Let's begin with the surface our binder covers. On the divalent-cation tolerance protein CutA, a largely helical stretch near the C-terminus presents a run of acidic side chains, then aromatic rings among small and polar residues, with arginines from elsewhere in the chain close by.

Here is the target: MENRYCVCLITAADKNQANKIAEILVEQRLAACVNIIPQIKSIYRWQEKIEKSEEFLLIAKTRSKLSKDIIRAVKEKHTYSVPEVIFTSIEDGSEEYLDWLGANTLFSSNIAPDKEDKSK

And here is our starting minibinder, 72 residues long: QLRRRRRSGDGGDEEEEDEFAQDFLYNADRALRRRLSREDLREMRGILIRFIRRYPHNQEAKDLLREIRRLL

Predicted structure:
């Protein structure tokens, strides 16, 4: 398989939402680190109109297998009905940093435990 | 991200690795309590092997690696 780690890009509507999302992700070990970039401009088509807004961008470093957990946590805290939560794999990085990332995130998902541990 | 802290009365090289090592080993131990899949255990094993390469005298890490190998 590909990469164990990924970057999650999340758009938040305002500073309070951005802080809440970032704090929950780190506190629950769904992300090792979240950067918050204020004052991004978003330009997109919505209902046949071009919309423009100022938002916040969160960059979370995490494990690929936590993606569903992250999507759930963001949806619970986000005011948008369809929040932007997308993932891209980390192809490479400094070994010590990536190991730190792994050590500070959950090793497995808490959502929909698979058929998983049959060995008992 | 990483924070190094000295404890009162400490001396020597163990202090310099202790906060990173403690955080790592704490997370690894918590993960084992969750009954990880074989794939997750292999990932933890790999991270531990690389950790021991950096800190070759950390006995707690070696003991944890041994335990993970028994679970695989």
């Amino acid at each position: 398989m590909e990469n164990r780690y990924c970057v999650c890009l999340i758009t938040a509507a305002d500073k309070n939402q951005a802080n809440k999302i970032a704090e929950i992700l780190v506190e629950q070990r769904l992300a090792a680190c979240v950067n918050i970039i204020p004052q991004i401009k978003s330009i997109y088509r919505w209902q046949e109109k071009i919309e423009k807004s100022e938002e916040f961008l969160l960059i979370a470093k995490t494990r690929s297998k936590l993606s569903k957990d992250i999507i759930r946590a963001v949806k619970e805290k986000h005011t948008y009905s369809v929040p932007e939560v997308i993932f891209t794999s980390i192809e490479d990085g400094s070994e010590e940093y990536l190991d730190w990332l792994g050590a500070n995130t959950l090793f497995s998902s808490n959502i929909a435990p698979d058929k998983e541990d049959k060995s008992k | 991200q990483l924070r190094r802290r000295r404890r009162s009365g400490d001396g020597g090289d163990e202090e310099e690795e202790d906060e990173f090592a403690q955080d790592f080993l704490y997370n690894a131990d918590r993960a084992l309590r969750r009954r990880l899949s074989r794939e997750d255990l292999r990932e933890m094993r790999g991270i531990l092997i690389r950790f021991i390469r950096r800190y070759p005298h950390n006995q707690e890490a070696k003991d944890l690696l041994r335990e993970i190998r028994r679970l695989l």

Every structure and every verdict on binding you'll meet is computed, with no experiment behind it. Each mutant is made from the best design so far, which we'll call the parent sequence, and is compared with it. Replacements are always in the binder, which at the outset cannot be placed on the target with any confidence.

## Mutant 1: R35E

R35E seems to leave predicted affinity intact. We've reversed a charge in a binder loop, but neither version has a reliable pose, so there are no contacts to interpret. The parent sequence stays.

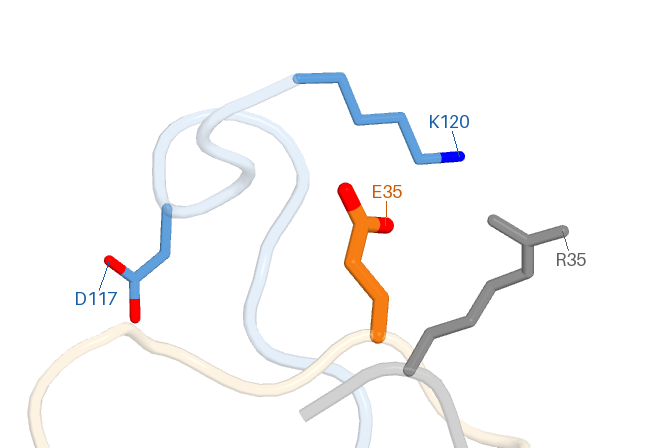
R35E near target D117 and K120, with the old side chain in gray, the new one in orange and target residues in blue. Dashes in these pictures mark polar contacts in a single prediction; some don't hold up in repeat predictions, and the text doesn't count them.

## Mutant 2: Q1L

Following Q1L, the modelled complex is about equally stable. Trading polar glutamine for greasy leucine at the binder's N-terminus leaves its placement uncertain, and we keep the glutamine.

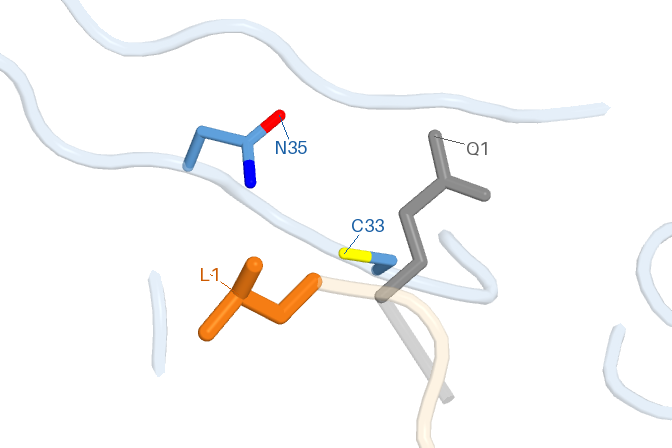
Q1L with target C33 and N35, the old binder laid onto the new pose.

## Mutant 3: R30M, R34K and I47V

Here R30M, R34K and I47V together lower predicted binding. They remove a charge from the first helix, exchange basic residues in the loop and shorten a side chain in the second helix. With no trustworthy pose, we can't explain the loss or assign blame. None is kept.

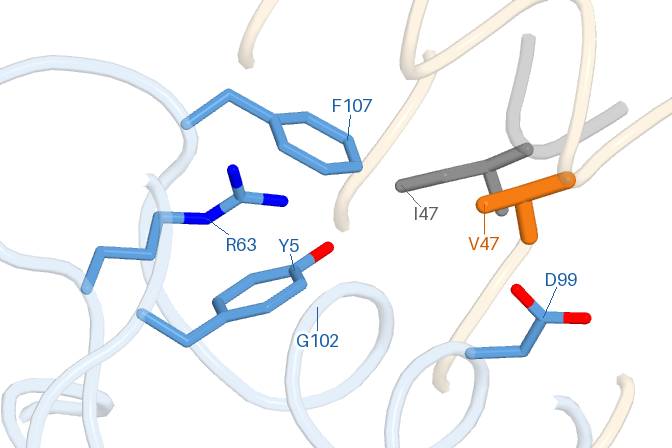
I47V with target Y5, R63, D99, G102 and F107.

## Mutant 4: D23N

D23N is expected to make the binder neither tighter nor looser than the parent sequence. Asparagine keeps the shape of this first-helix residue while removing its charge. The binder still finds no definite seat, so we stay with the starting design.

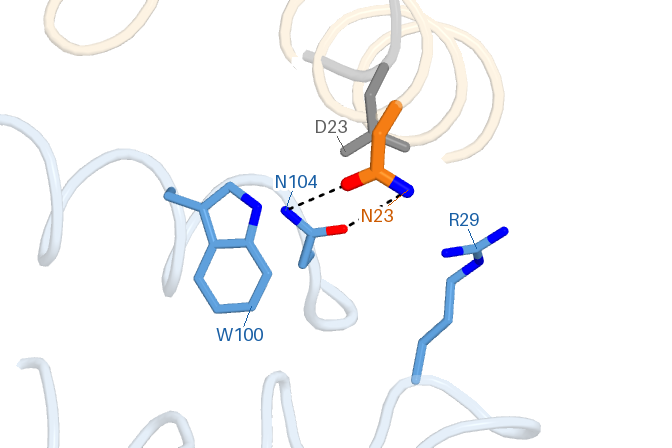
D23N with target R29, W100 and N104.

## Mutant 5: I47M

I47M seems to enhance predicted affinity greatly. We now have a confident pose, in which M47, on the second helix, rests against target D99, G102 and F107.

Why might that be? Glycine has no side chain, so G102 plausibly leaves a hollow beside the F107 ring. Methionine is long and flexible, and may reach in where isoleucine and valine, both branched close to the backbone, cannot. This mutant becomes the parent sequence.

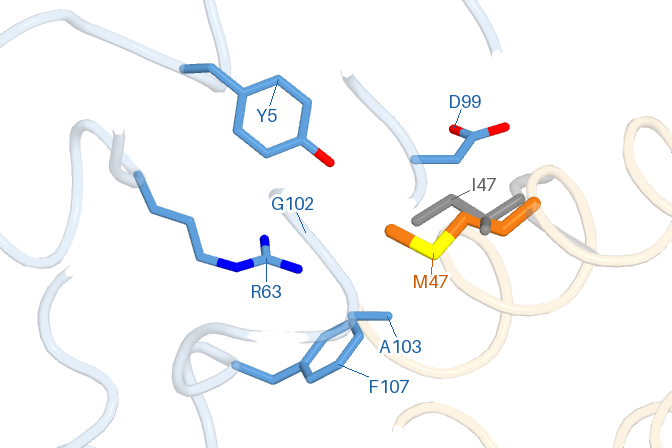
I47M with target D99, G102, F107 and their neighbours.

## Mutant 6: D23L, R30Q and R50K

Following D23L, R30Q and R50K, the complex is predicted to be far less stable, and the pose becomes uncertain again. In the parent sequence, binder D23 hydrogen-bonds to target W100 and N104, while binder R50 lies against E95 and forms a salt bridge with D99. Leucine's side chain can't make hydrogen bonds, and lysine may not reproduce arginine's geometry.

Binder R30 presses against target R29, so glutamine might ease a repulsion, but could also give up packing. We can't separate these effects, and we discard the set.

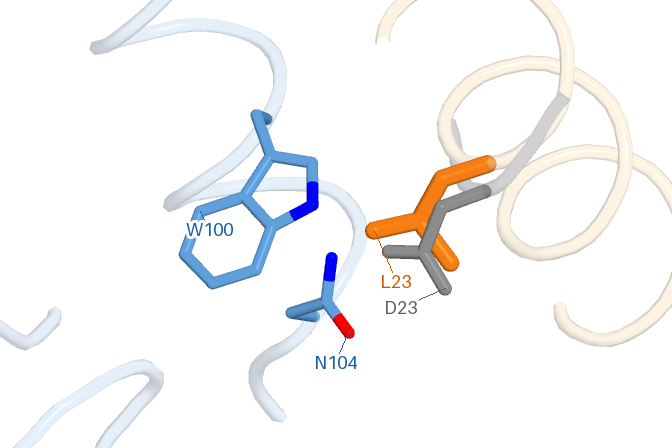
D23L with target W100 and N104, the mutant laid onto the earlier design's pose.

## Mutant 7: R7K, R30A and D40Y

Here R7K, R30A and D40Y sharply lower computed binding, leaving no dependable pose. Binder R7, in a loop, has no lasting target contact to lose, and alanine at 30 is probably too short to reach target R29.

But consider binder D40, on the second helix. It sits against target F107 and hydrogen-bonds to the backbone of S108 and S109, as well as the S109 side chain. A bulky tyrosine would struggle to do that job. That makes D40Y a reasonable suspect, though it isn't tested alone. The parent sequence stands.

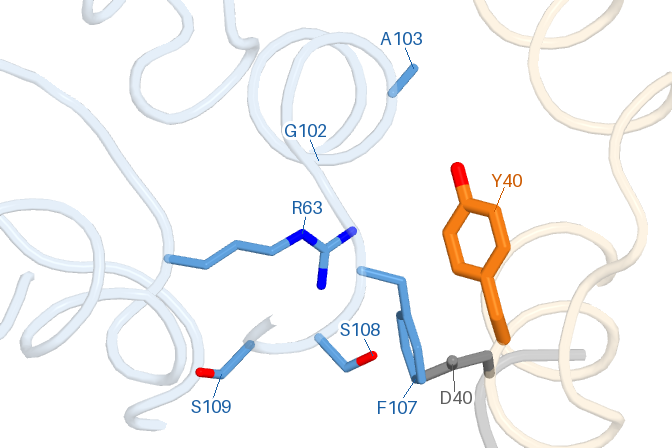
D40Y with target F107, S108, S109 and nearby residues.

## Mutant 8: E43M

E43M likely makes a much looser binder than the parent sequence, according to the prediction. Binder E43, on the second helix, forms salt bridges with target R4 and R63 and lies against R4 and F107. Methionine touches target N3 and R63, but has no charge to pair.

The pose also shifts. Binder S37 and D40 lose their hydrogen bonds to target S109, and a new salt bridge from D40 to target K65 evidently doesn't compensate. I'd infer that the glutamate holds this end of the binder in register, and we keep it.

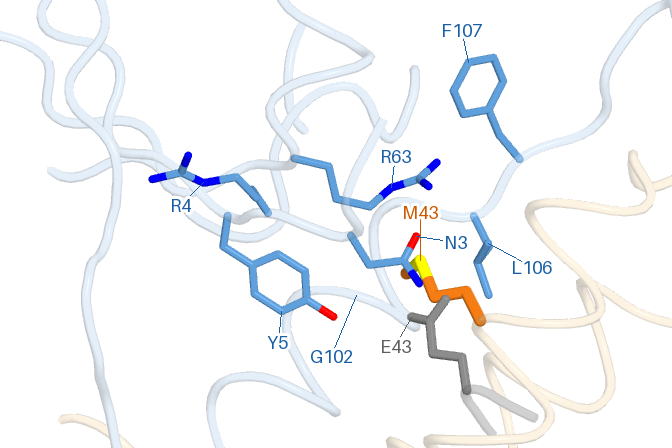
E43M with target N3, R4, R63, F107 and their neighbours.

## Mutant 9: F20L

F20L seems to enhance modelled affinity. On the first helix, leucine meets the same target residues as phenylalanine, E96 and W100. What's new is a turn away, where binder D23 now nestles against W100. Perhaps the smaller hydrophobic side chain lets the helix settle more comfortably onto the tryptophan. F20L joins I47M in the parent sequence.

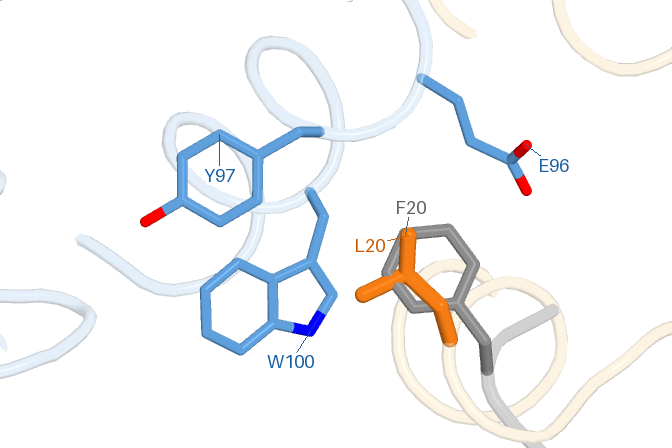
F20L with target E96, Y97 and W100.

## Mutant 10: L20K, R30D and E39Q

Following L20K, R30D and E39Q, the computed complex is much less stable. You might have hoped for attraction between binder K20 and target E96, or between binder D30 and target R29, yet no convincing pose emerges.

Lysine may be a poor substitute for leucine against target W100, and E39Q removes the second-helix charge that pairs with target K65. Any of the three could contribute, and none goes forward.

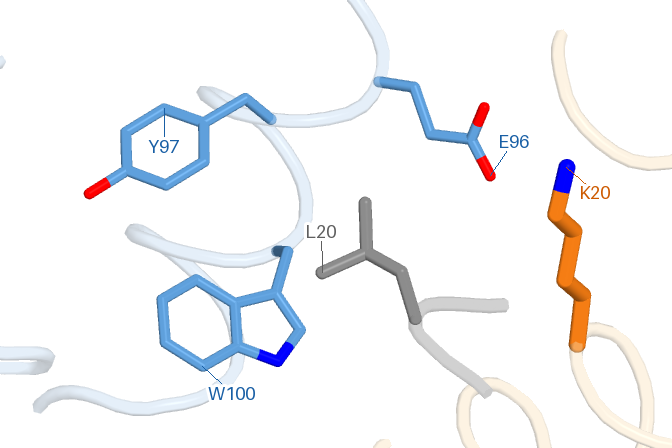
L20K with target E96, Y97 and W100, the mutant laid onto the earlier design's pose.

## Mutant 11: A28G

Here A28G lowers predicted binding steeply, and the binder loses its defined placement. A28 only grazes target A103, so contacts hardly explain a loss this large. Glycine makes a backbone more flexible, and may destabilize the first helix. We keep the alanine.

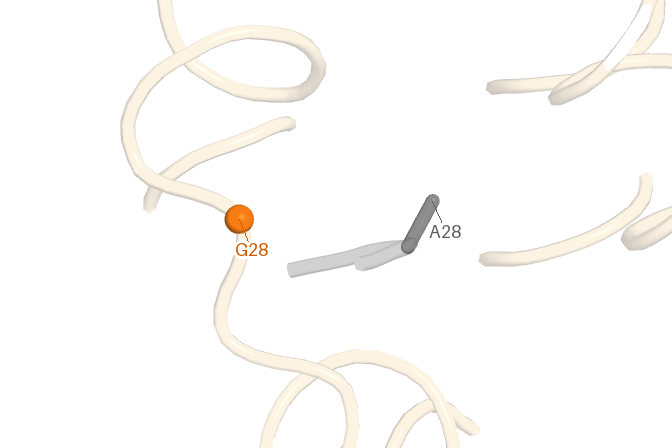
A28G, the mutant laid onto the earlier design's pose, with no target residue close enough to draw.

## Mutant 12: F24A

F24A is predicted to make a far looser binder than the parent sequence. The F24 ring extends from the first helix across target D99, W100 and A103. Cutting it back to a methyl group presumably leaves a gap in the middle of the interface, and the pose is no longer reliable. Phenylalanine stays.

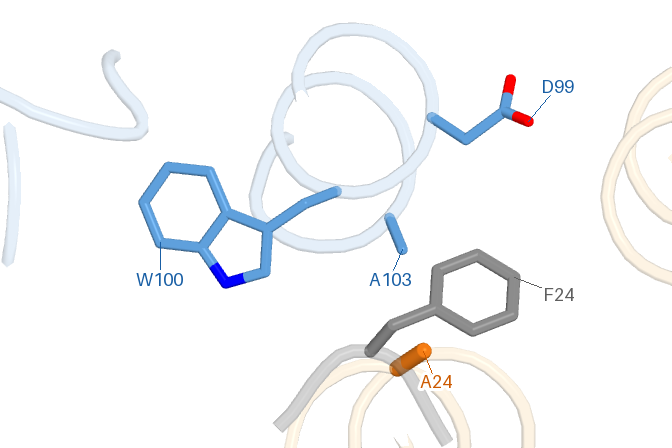
F24A with target D99, W100 and A103, the mutant laid onto the earlier design's pose.

## Mutant 13: Q1P

Q1P seems to leave computed affinity intact. Glutamine at the binder's tip has no consistent partner, whereas proline leans on target C33 and Y97. Contacts made by a mobile chain end may simply be worth little. The parent sequence is unchanged.

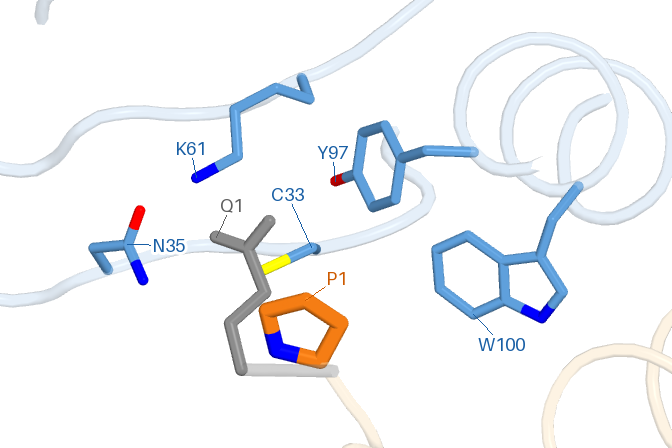
Q1P with target C33, N35, K61, Y97 and W100.

## Mutant 14: D23S, N27A and R34T

Following D23S, N27A and R34T, the modelled complex is more stable. On the first helix, S23 keeps the hydrogen bond to target W100, but gives up the packing there and the bond to N104. A27 still fits against target A103 and N104, without asparagine's hydrogen bonds to R29 and N104. In the loop, T34 hydrogen-bonds to target N110, which arginine only brushes. Elsewhere, binder E39 loses its salt bridge with target K65.

So the prediction improves even as polar contacts disappear. Smaller side chains may fit more easily, alanine may steady the helix, or the new loop bond may matter. We can't credit any one replacement, and all three enter the parent sequence.

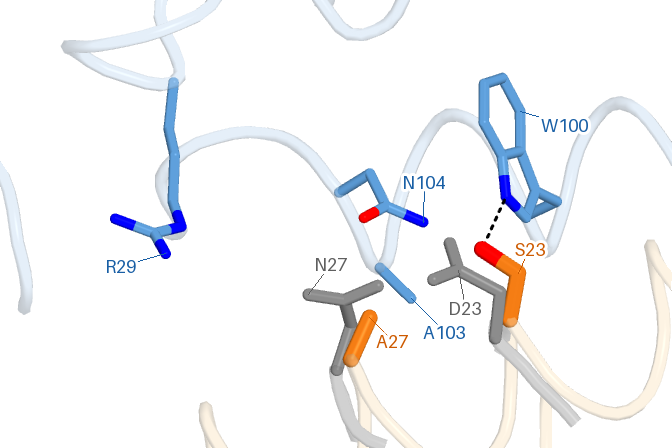
N27A and D23S with target R29, W100, A103 and N104.

## Mutant 15: D18N

Here D18N keeps predicted binding steady. Binder D18, in a loop, puts its negative charge close to target E96. Asparagine removes that charge and only skims E96, while binder Y55 gains packing against the same glutamate. The repulsion is perhaps already softened by water. We don't adopt the replacement.

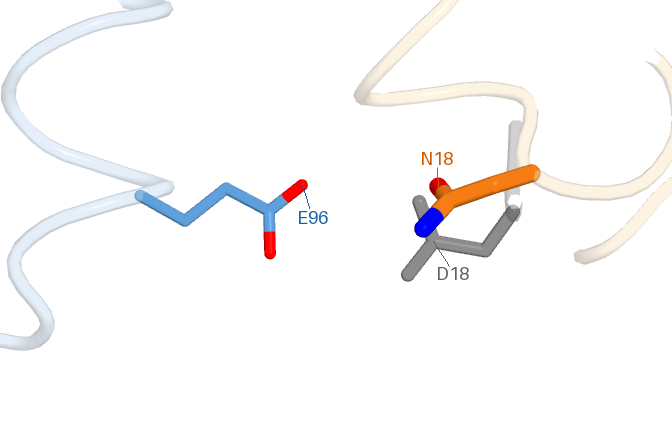
D18N with target E96.

## Mutant 16: Q1P

Q1P, now on the updated parent sequence, is expected to make the binder neither tighter nor looser. Proline again rests on target C33, where glutamine has no steady contact, and again the added touch seems to count for little. Glutamine remains.

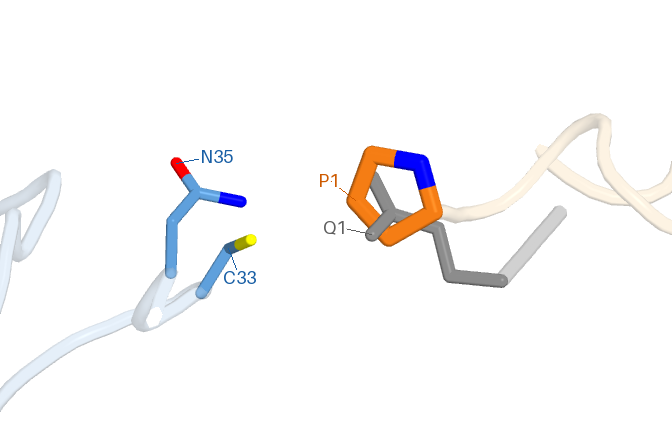
Q1P with target C33 and N35.

## What this target wants

The best design overall is mutant 14, carrying F20L, D23S, N27A, R34T and I47M. It has a confident modelled interface and is predicted to bind far better than our starting design.

Here is its sequence: QLRRRRRSGDGGDEEEEDELAQSFLYAADRALRTRLSREDLREMRGMLIRFIRRYPHNQEAKDLLREIRRLL

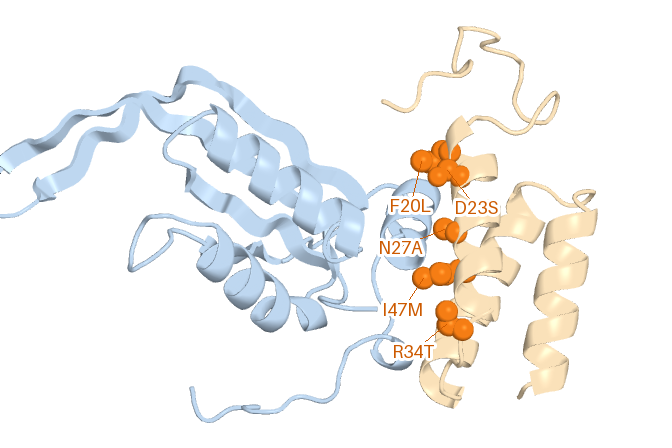
The whole final complex, with the target in pale blue, the binder in pale orange and side chains that differ from the start as orange spheres.

So what do the predictions favor? First, a hydrophobic centre with the appropriate shapes: flexible methionine at binder position 47 against target G102 and F107, a large side chain like phenylalanine at 24 across W100 and A103, and leucine at 20 beside W100. Binder A31, L36 and M44 also gather around target F107, though we haven't varied them.

Second, they favor well-placed polar partners around that centre. The clearest case is glutamate at binder 43, facing target R4 and R63. Aspartate at 40 for target S108 and S109, and arginine at 50 for target D99, are supported only by their contacts and by combined replacements. Small residues at 23 and 27 and threonine at 34 are favored as a set.

And what should you avoid? The predictions argue against exchanging the charge at 43 for a hydrophobic side chain, stripping the ring from 24, or putting glycine into the helix at 28. They offer little reward for adding contacts at the N-terminus or neutralizing position 18. Be cautious, too, with binder R30: it sits beside a like charge, yet every combination that replaces it fares worse.